Side-chain replacements in a minibinder for nicotinamide-nucleotide adenylyltransferase

The target is nicotinamide-nucleotide adenylyltransferase from Candidatus Micrarchaeota.

Target sequence: MKRALFIGRFQPFHHGHYYAIKKLMKKHDEVVVVIGSSEDGFTTENPFTCGERIEMMRLCFNKGDLAKVVIIPVPDVNDNRIWVDHLYMHIPPIDIESVYSNNALVKMLFSKHGILVKAVDYYDRGPKEGTNIRKLMGEGNREWVKHVPKEVAKYLDLIEAEQRIKKIVRMGGRHV

Starting binder sequence: QSLFDFFDYEVDDETFFKKLEEWLKEHGISKEEFFESLDNDEILDFFRYLFGDDFYEEYQRRRR

Folding the sequences together gives this model.
Amino acid sequence: MKRALFIGRFQPFHHGHYYAIKKLMKKHDEVVVVIGSSEDGFTTENPFTCGERIEMMRLCFNKGDLAKVVIIPVPDVNDNRIWVDHLYMHIPPIDIESVYSNNALVKMLFSKHGILVKAVDYYDRGPKEGTNIRKLMGEGNREWVKHVPKEVAKYLDLIEAEQRIKKIVRMGGRHV
Amino acid sequence: QSLFDFFDYEVDDETFFKKLEEWLKEHGISKEEFFESLDNDEILDFFRYLFGDDFYEEYQRRRR
Repeated sequence: MKRALFIGRFQPFHHGHYYAIKKLMKKHDEVVVVIGSSEDGFTTENPFTCGERIEMMRLCFNKGDLAKVVIIPVPDVNDNRIWVDHLYMHIPPIDIESVYSNNALVKMLFSKHGILVKAVDYYDRGPKEGTNIRKLMGEGNREWVKHVPKEVAKYLDLIEAEQRIKKIVRMGGRHV
Repeated sequence: QSLFDFFDYEVDDETFFKKLEEWLKEHGISKEEFFESLDNDEILDFFRYLFGDDFYEEYQRRRR
């Protein structure tokens, strides 16, 4: 068994995430996808619940691909020194061959354990892609639709994602 | 506190490790010492070096 570990928040699930998982499926028997901050939702930085993020992800893959994807929610812990151990308490730990994340903090925390966190190179993205998508949603700017799979865009409209983010911003008054 | 609510910031492997080596050298911190502590202030200072002052200003806006 060859497993890849792919770690993100998926707020929301976007093209970069989709292509990363597809790429890892070509090189591994299973991709263990960790959803971080799994207990958060309806906040400025985490507007979508873990359940909603799982649903967005599953909508993008056919049944054959879904058989290769293990989705594991992991709640936050506020101690950088134990974060990797905490993560490993939640995932299927056997046969993890490689760890993938483009997230700088994840790279940092795994480096303590001598585990190289590899970037998955995505086409046509800049830093803070999730932040940019959420910002566009808060502005009512439909350009965000181009940055997510069509299945995710339909789902985000179904749950009224733009209205949710605008409401969160009005109540917080700071940012999206 | 946890930094995870903040993290959409991404970086490629080459840039990350190159910048980390530079930052450690400039601050006289060994790699072993840095990773043993994983101190939030040191991590934030490194991320400021890596992503620029706009990162730090955005982080300050998000703190409670």

All structures and outcomes here are model predictions, and none has been tested by experiment.

With I43M, is predicted binding tightened or loosened relative to the starting design?

Result: Seemingly neither, so the starting design remains the incumbent, the best so far. Ile43, in the binder's third helix, rests against target Met108. Methionine keeps that contact and also reaches target Asn80, suggesting that a flexible nonpolar chain can do the same job as a branched one.

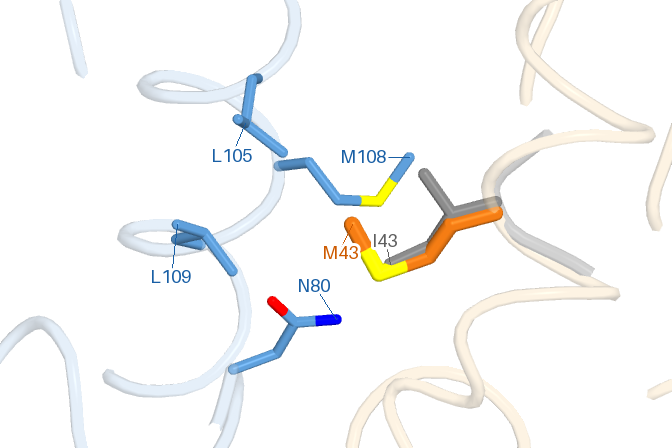
I43M is shown with the old side chain in gray, the new one in orange, and target Asn80, Leu105, Met108 and Leu109 in blue. Dashes in these pictures mark polar contacts in a single prediction; some don't hold up in repeat predictions, and the text doesn't count them.

Put plainly, is Y9F predicted to help or harm binding?

Result: Neither, really. Binder loop residue Tyr9 lies against target Lys128 and forms a backbone hydrogen bond with target Ala104. Phenylalanine preserves both, so the hydroxyl appears dispensable in this design.

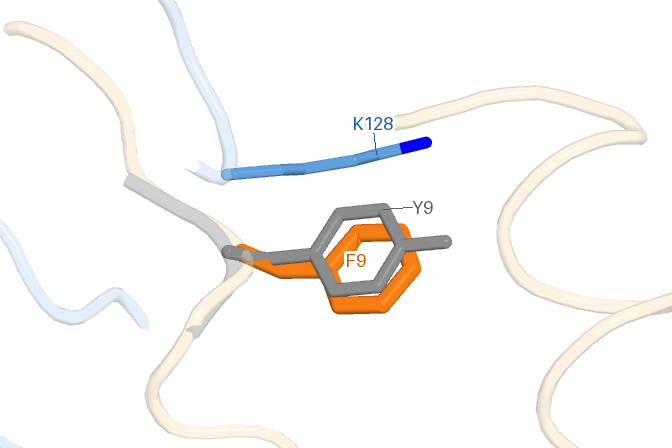
Y9F is shown beside target Lys128.

Is the F7L variant expected to bind less well than the incumbent?

Result: No, about as well. Binder loop residue Phe7 touches target Asn103 and Leu105. Leucine keeps the Leu105 contact and a backbone hydrogen bond to Asn103, but no longer packs against the asparagine. The aromatic ring seems to offer little that leucine cannot.

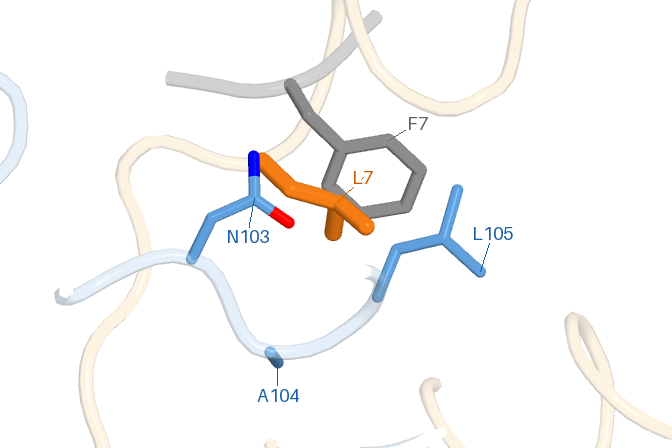
F7L is shown with target Asn103, Ala104 and Leu105.

With I43H, is modelled binding tightened or loosened?

Result: Greatly loosened, by the look of it. Binder Ile43 sits against target Met108, whereas this variant cannot be placed reliably on the target. Since methionine is tolerated, the likely trouble is a rigid, polar ring at a site suited to nonpolar chains.

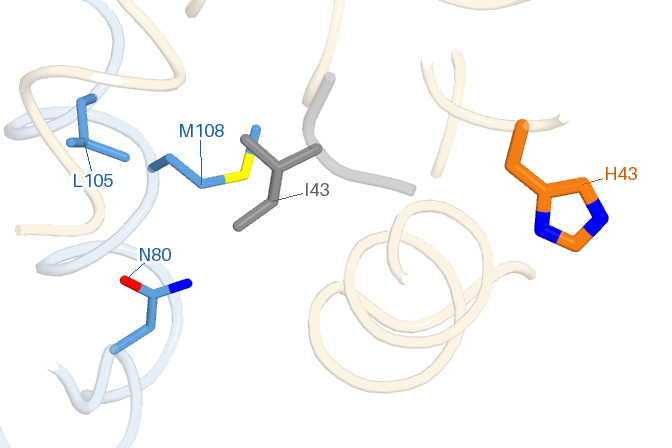
I43H is laid onto the earlier design's pose, with target Asn80, Leu105 and Met108.

Does D8V help or harm predicted binding?

Result: It harms it badly. Binder loop residue Asp8 forms salt bridges with target Arg9 and Arg134 and hydrogen bonds with target Thr131. Valine's side chain can do neither, and the variant has no dependable bound arrangement. The carboxylate probably anchors the starting loop to this positive patch.

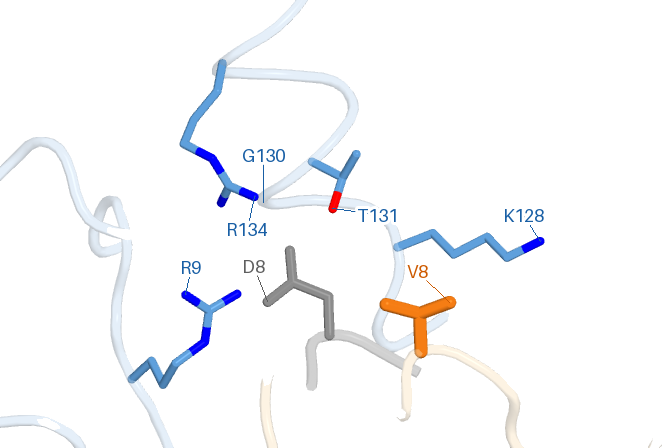
D8V is shown with target Arg9, Thr131 and Arg134.

Is the E10D variant predicted to bind less well than the incumbent?

Result: No, just about as well. Binder loop residue Glu10 touches target Asn102 and pairs with target Arg125. Aspartate does both, so the shorter acid apparently has enough reach.

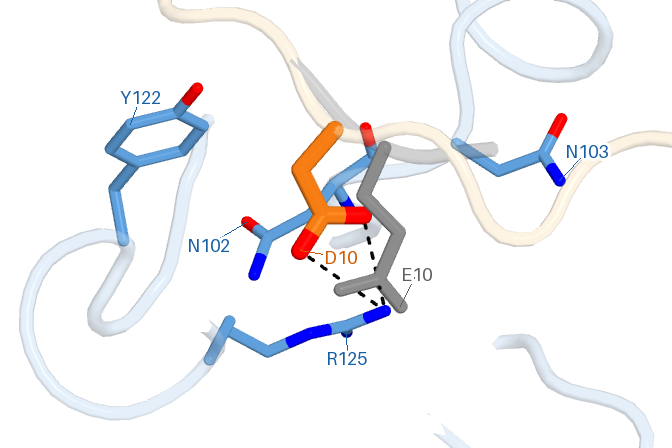
E10D is shown with target Asn102, Tyr122 and Arg125.

With R62N, is computed binding tightened or loosened?

Result: Seemingly neither. Arg62, in the binder's fourth helix, lies against target Glu45 and forms a salt bridge with it. Asparagine offers a hydrogen bond instead, which suggests that a neutral polar link is enough.

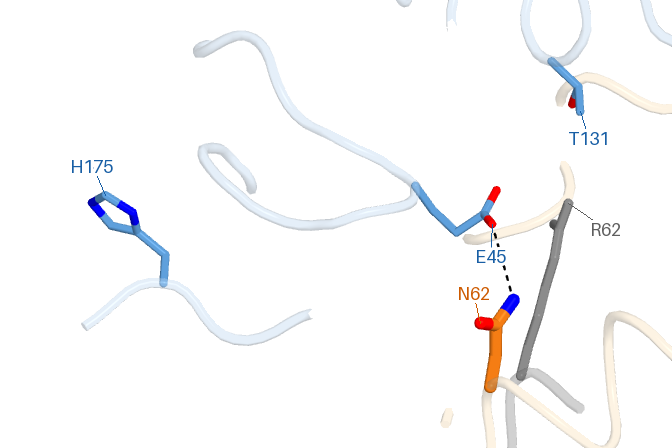
R62N is shown with target Glu45, Thr131 and His175.

Is F17E expected to help or harm binding?

Result: Neither, really. Phe17, in the binder's first helix, leans on target Leu116, while glutamate finds no lasting partner. That nonpolar contact may matter little, or a new hydrogen bond between binder Glu10 and target Tyr122 may offset its loss.

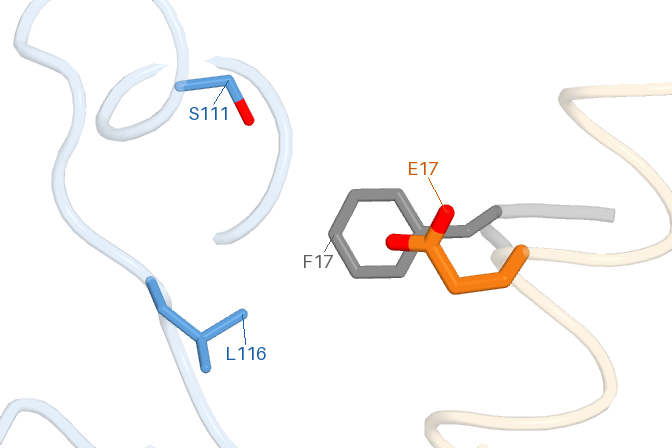
F17E is shown with target Ser111 and Leu116.

Does the F7E variant bind less well than the incumbent in the predictions?

Result: No, it is predicted to bind far better, and it becomes the incumbent. Binder Phe7 lies against target Asn103 and Leu105. Glutamate stays by Asn103 but leaves Leu105 and engages target Arg9, forming a salt bridge with its side chain and a hydrogen bond with its backbone. Since leucine here makes little difference, the gain probably comes from the acid more than from removing the ring.

Neighbouring charges also rearrange. Binder Asp5 takes over from binder Asp8 as a partner for Arg9 and no longer sits close to the like charge of target Asp76, which may contribute.

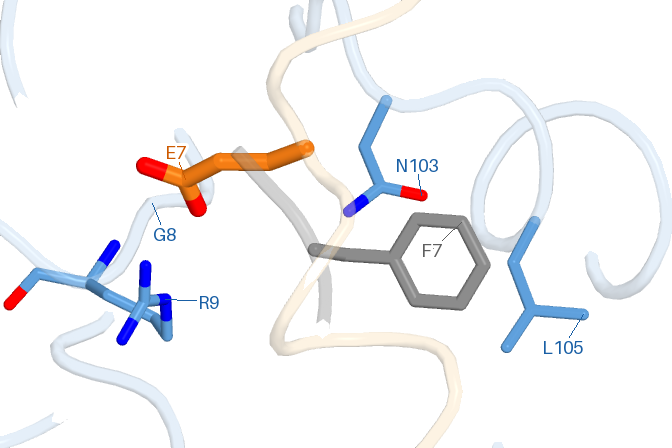
F7E is shown with target Arg9, Asn103 and Leu105.

With D13E added to this incumbent, is predicted binding tightened or loosened?

Result: Seemingly neither. Asp13, in the binder's first helix, forms a salt bridge with target Lys107 and touches target Leu116. Glutamate retains both, and its extra length brings no evident benefit.

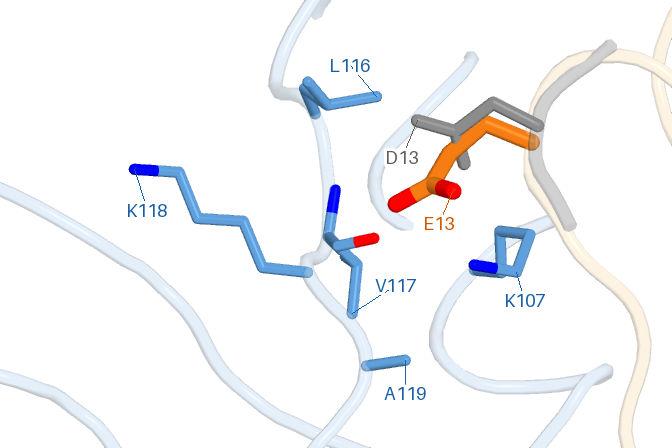
D13E is shown with target Lys107 and Leu116.

Put plainly, does L38Y help or harm modelled binding?

Result: It harms it greatly. Leu38, in the loop between the binder's second and third helices, nestles among target Asn80, Arg81, Leu109 and Lys112. Tyrosine keeps these neighbours, reaches target Met108 and adds hydrogen bonds to the backbone of Met108 and Lys112. These contacts do not explain the loss, though the larger ring may fit only with strain.

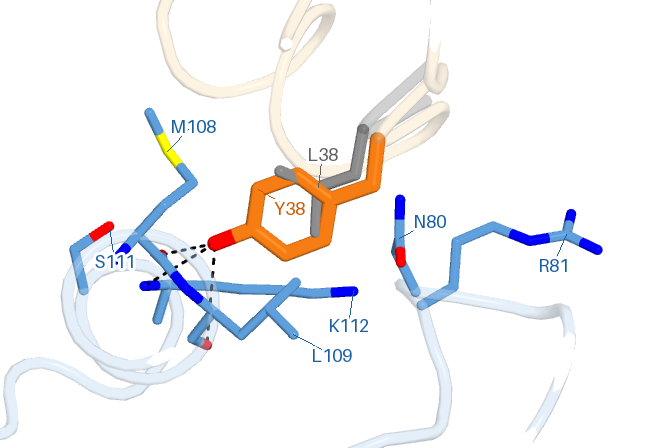
L38Y is shown with target Asn80, Arg81, Met108 and Lys112.

Is the F34Y variant expected to bind less well than the incumbent?

Result: Yes, far less well. Phe34, in the binder's second helix, touches target Met108, and so does tyrosine, leaving no clear cause among the contacts. One possibility is that the added hydroxyl is buried in nonpolar surroundings without a hydrogen-bond partner.

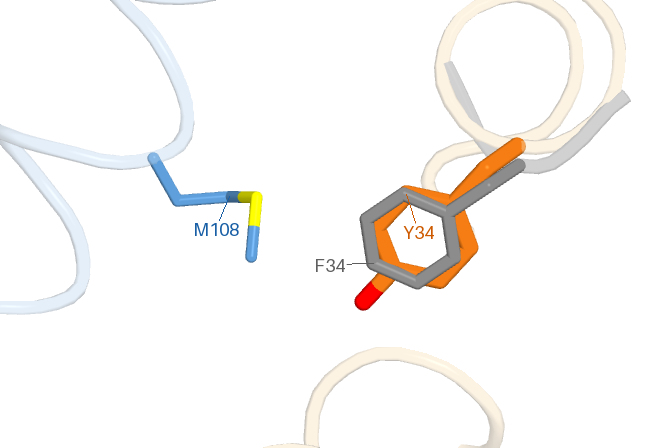
F34Y is shown beside target Met108.

With R62Y, is predicted binding tightened or loosened?

Result: Loosened, by the look of it. Tyrosine at binder position 62 still touches target Glu45 but loses arginine's salt bridge, and it lacks the hydrogen bond made by the tolerated asparagine. Some polar link to this acid therefore seems useful. Contacts also shift elsewhere, including a lost hydrogen bond between binder Asp8 and target Thr131.

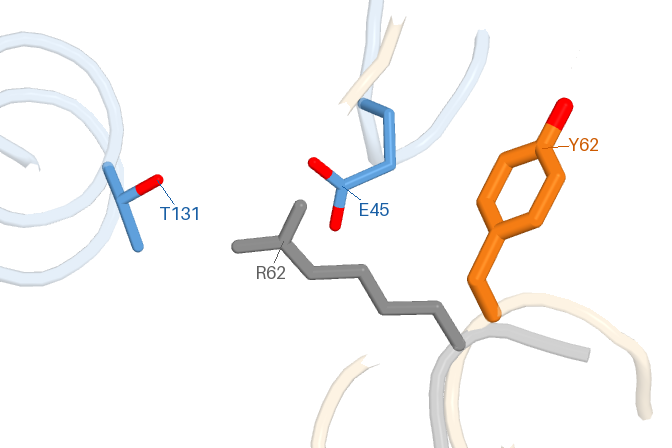
R62Y is shown with target Glu45 and Thr131.

Is F35I predicted to help or harm binding?

Result: The predicted harm is large. Phe35, in the binder's second helix, spans target Met108 and Lys112, while isoleucine reaches only Lys112. The shorter, branched side chain probably leaves a gap in the nonpolar cover over Met108.

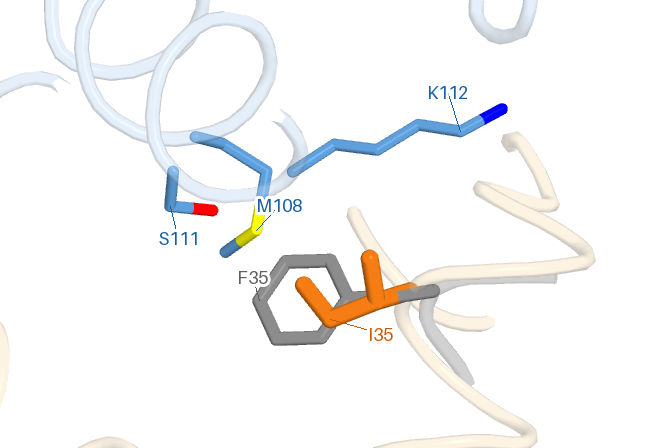
F35I is shown with target Met108, Ser111 and Lys112.

Is the F4A variant modelled to bind less well than the incumbent?

Result: No, it is modelled to bind better, and the incumbent now carries F4A+F7E. Binder loop residue Phe4 rests on target Trp83, Leu105 and Val106, whereas alanine sits by target Arg9 and Glu45. The loop resettles around it. Binder Leu3 takes over the Trp83 contact and hydrogen bonds through its backbone to target Asn103, and binder Phe6 gains a backbone hydrogen bond with target Ala104. Removing the bulky ring seems to let the main chain lie more favorably along the target.

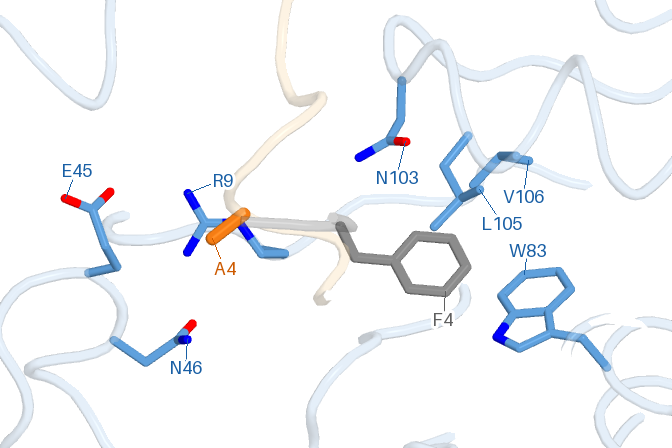
F4A is shown with target Arg9, Glu45, Trp83, Leu105 and Val106.

With L20A, is computed binding tightened or loosened?

Result: Sharply loosened, it appears. Leu20, in the binder's first helix, only grazes target Met108, and alanine has no persistent target contact. Yet binder Phe35 and Ile43 both lose hold of Met108, and binder Asp13 no longer touches target Leu116. Leucine likely supports the core that positions these residues.

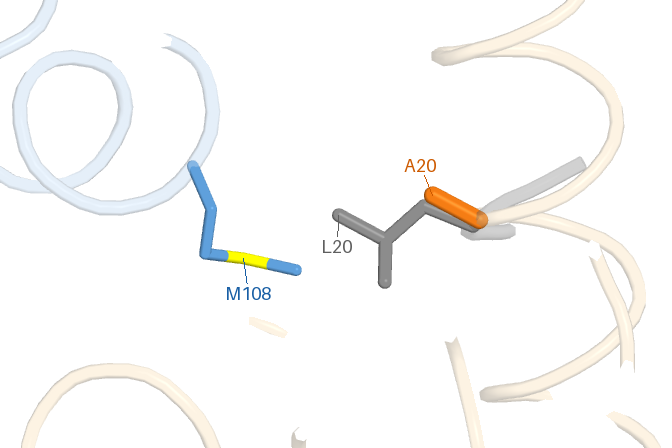
L20A is shown beside target Met108.

Does F6V help or harm predicted binding?

Result: It harms it. Binder loop residue Phe6 lies against target Ala104 and Leu105. Valine touches both but loses the backbone hydrogen bond with Ala104. Binder Asp8 also loses its backbone bond with target Asn102, and binder Leu3 leaves target Trp83. A side chain that branches so near the backbone may disturb the loop's fit.

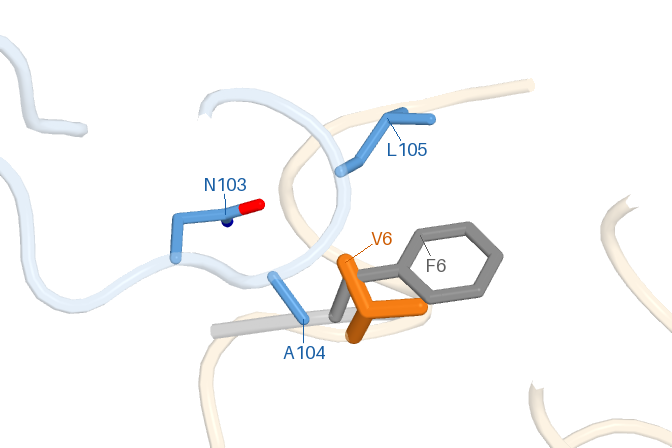
F6V is shown with target Asn103, Ala104 and Leu105.

Is the Y9D variant expected to bind less well than the incumbent?

Result: Yes, far less well. Binder Tyr9 now hydrogen bonds to target Lys128 and, backbone to backbone, with target Asn102. Aspartate keeps the backbone bond and forms a salt bridge with Lys128, but binder Phe6 no longer packs against target Ala104. Given that phenylalanine is tolerated in the starting design, the ring may help shape the loop in a way that a charge pair cannot replace.

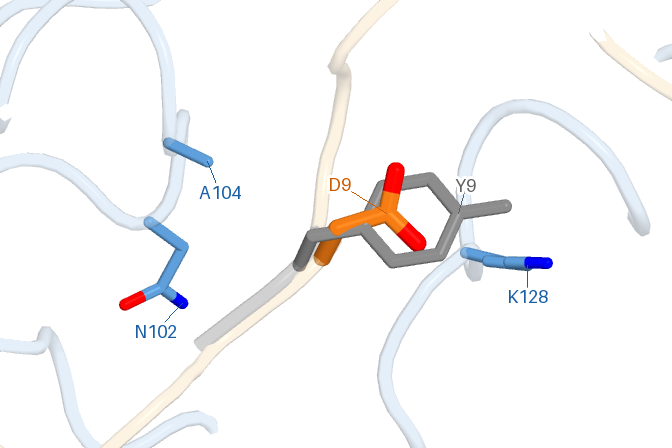
Y9D is shown with target Asn102, Ala104 and Lys128.

The best design overall is F4A+F7E, which has a confidently modelled interface and is predicted to bind far better than the start.

Final binder sequence: QSLADFEDYEVDDETFFKKLEEWLKEHGISKEEFFESLDNDEILDFFRYLFGDDFYEEYQRRRR

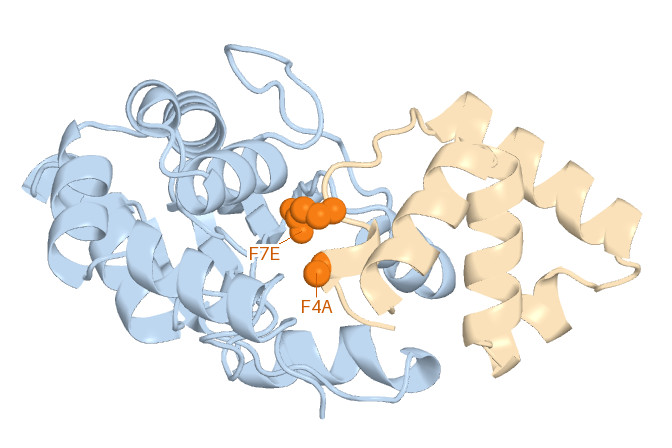
The whole final complex is shown with the target in pale blue, the binder in pale orange and the side chains changed by F4A+F7E as orange spheres.

The predictions favor a binder whose opening loop follows target Asn102, Asn103 and Ala104 with backbone hydrogen bonds and presents an acid to target Arg9. In that loop they favor a small side chain at position 4, phenylalanine at 6, glutamate at 7 and an aromatic ring at 9. Aspartate is much preferred to valine at 8, though that comparison comes before the loop's contacts shift. Either acid serves at binder positions 10 and 13, position 17 tolerates glutamate, and position 62 appears to want a polar partner for target Glu45.

The predictions also favor close nonpolar packing around target Met108. That means keeping binder Phe34, Phe35 and nearby Leu38, with isoleucine or methionine at 43 and Leu20 in support. Binder Phe16, Phe46 and Phe47 also touch Met108, but no variant probes them. The changes to avoid are polar rings in this cluster, smaller side chains at 20 or 35, and giving up the loop's rings at 6 or 9, even when a new hydrogen bond or salt bridge comes in exchange.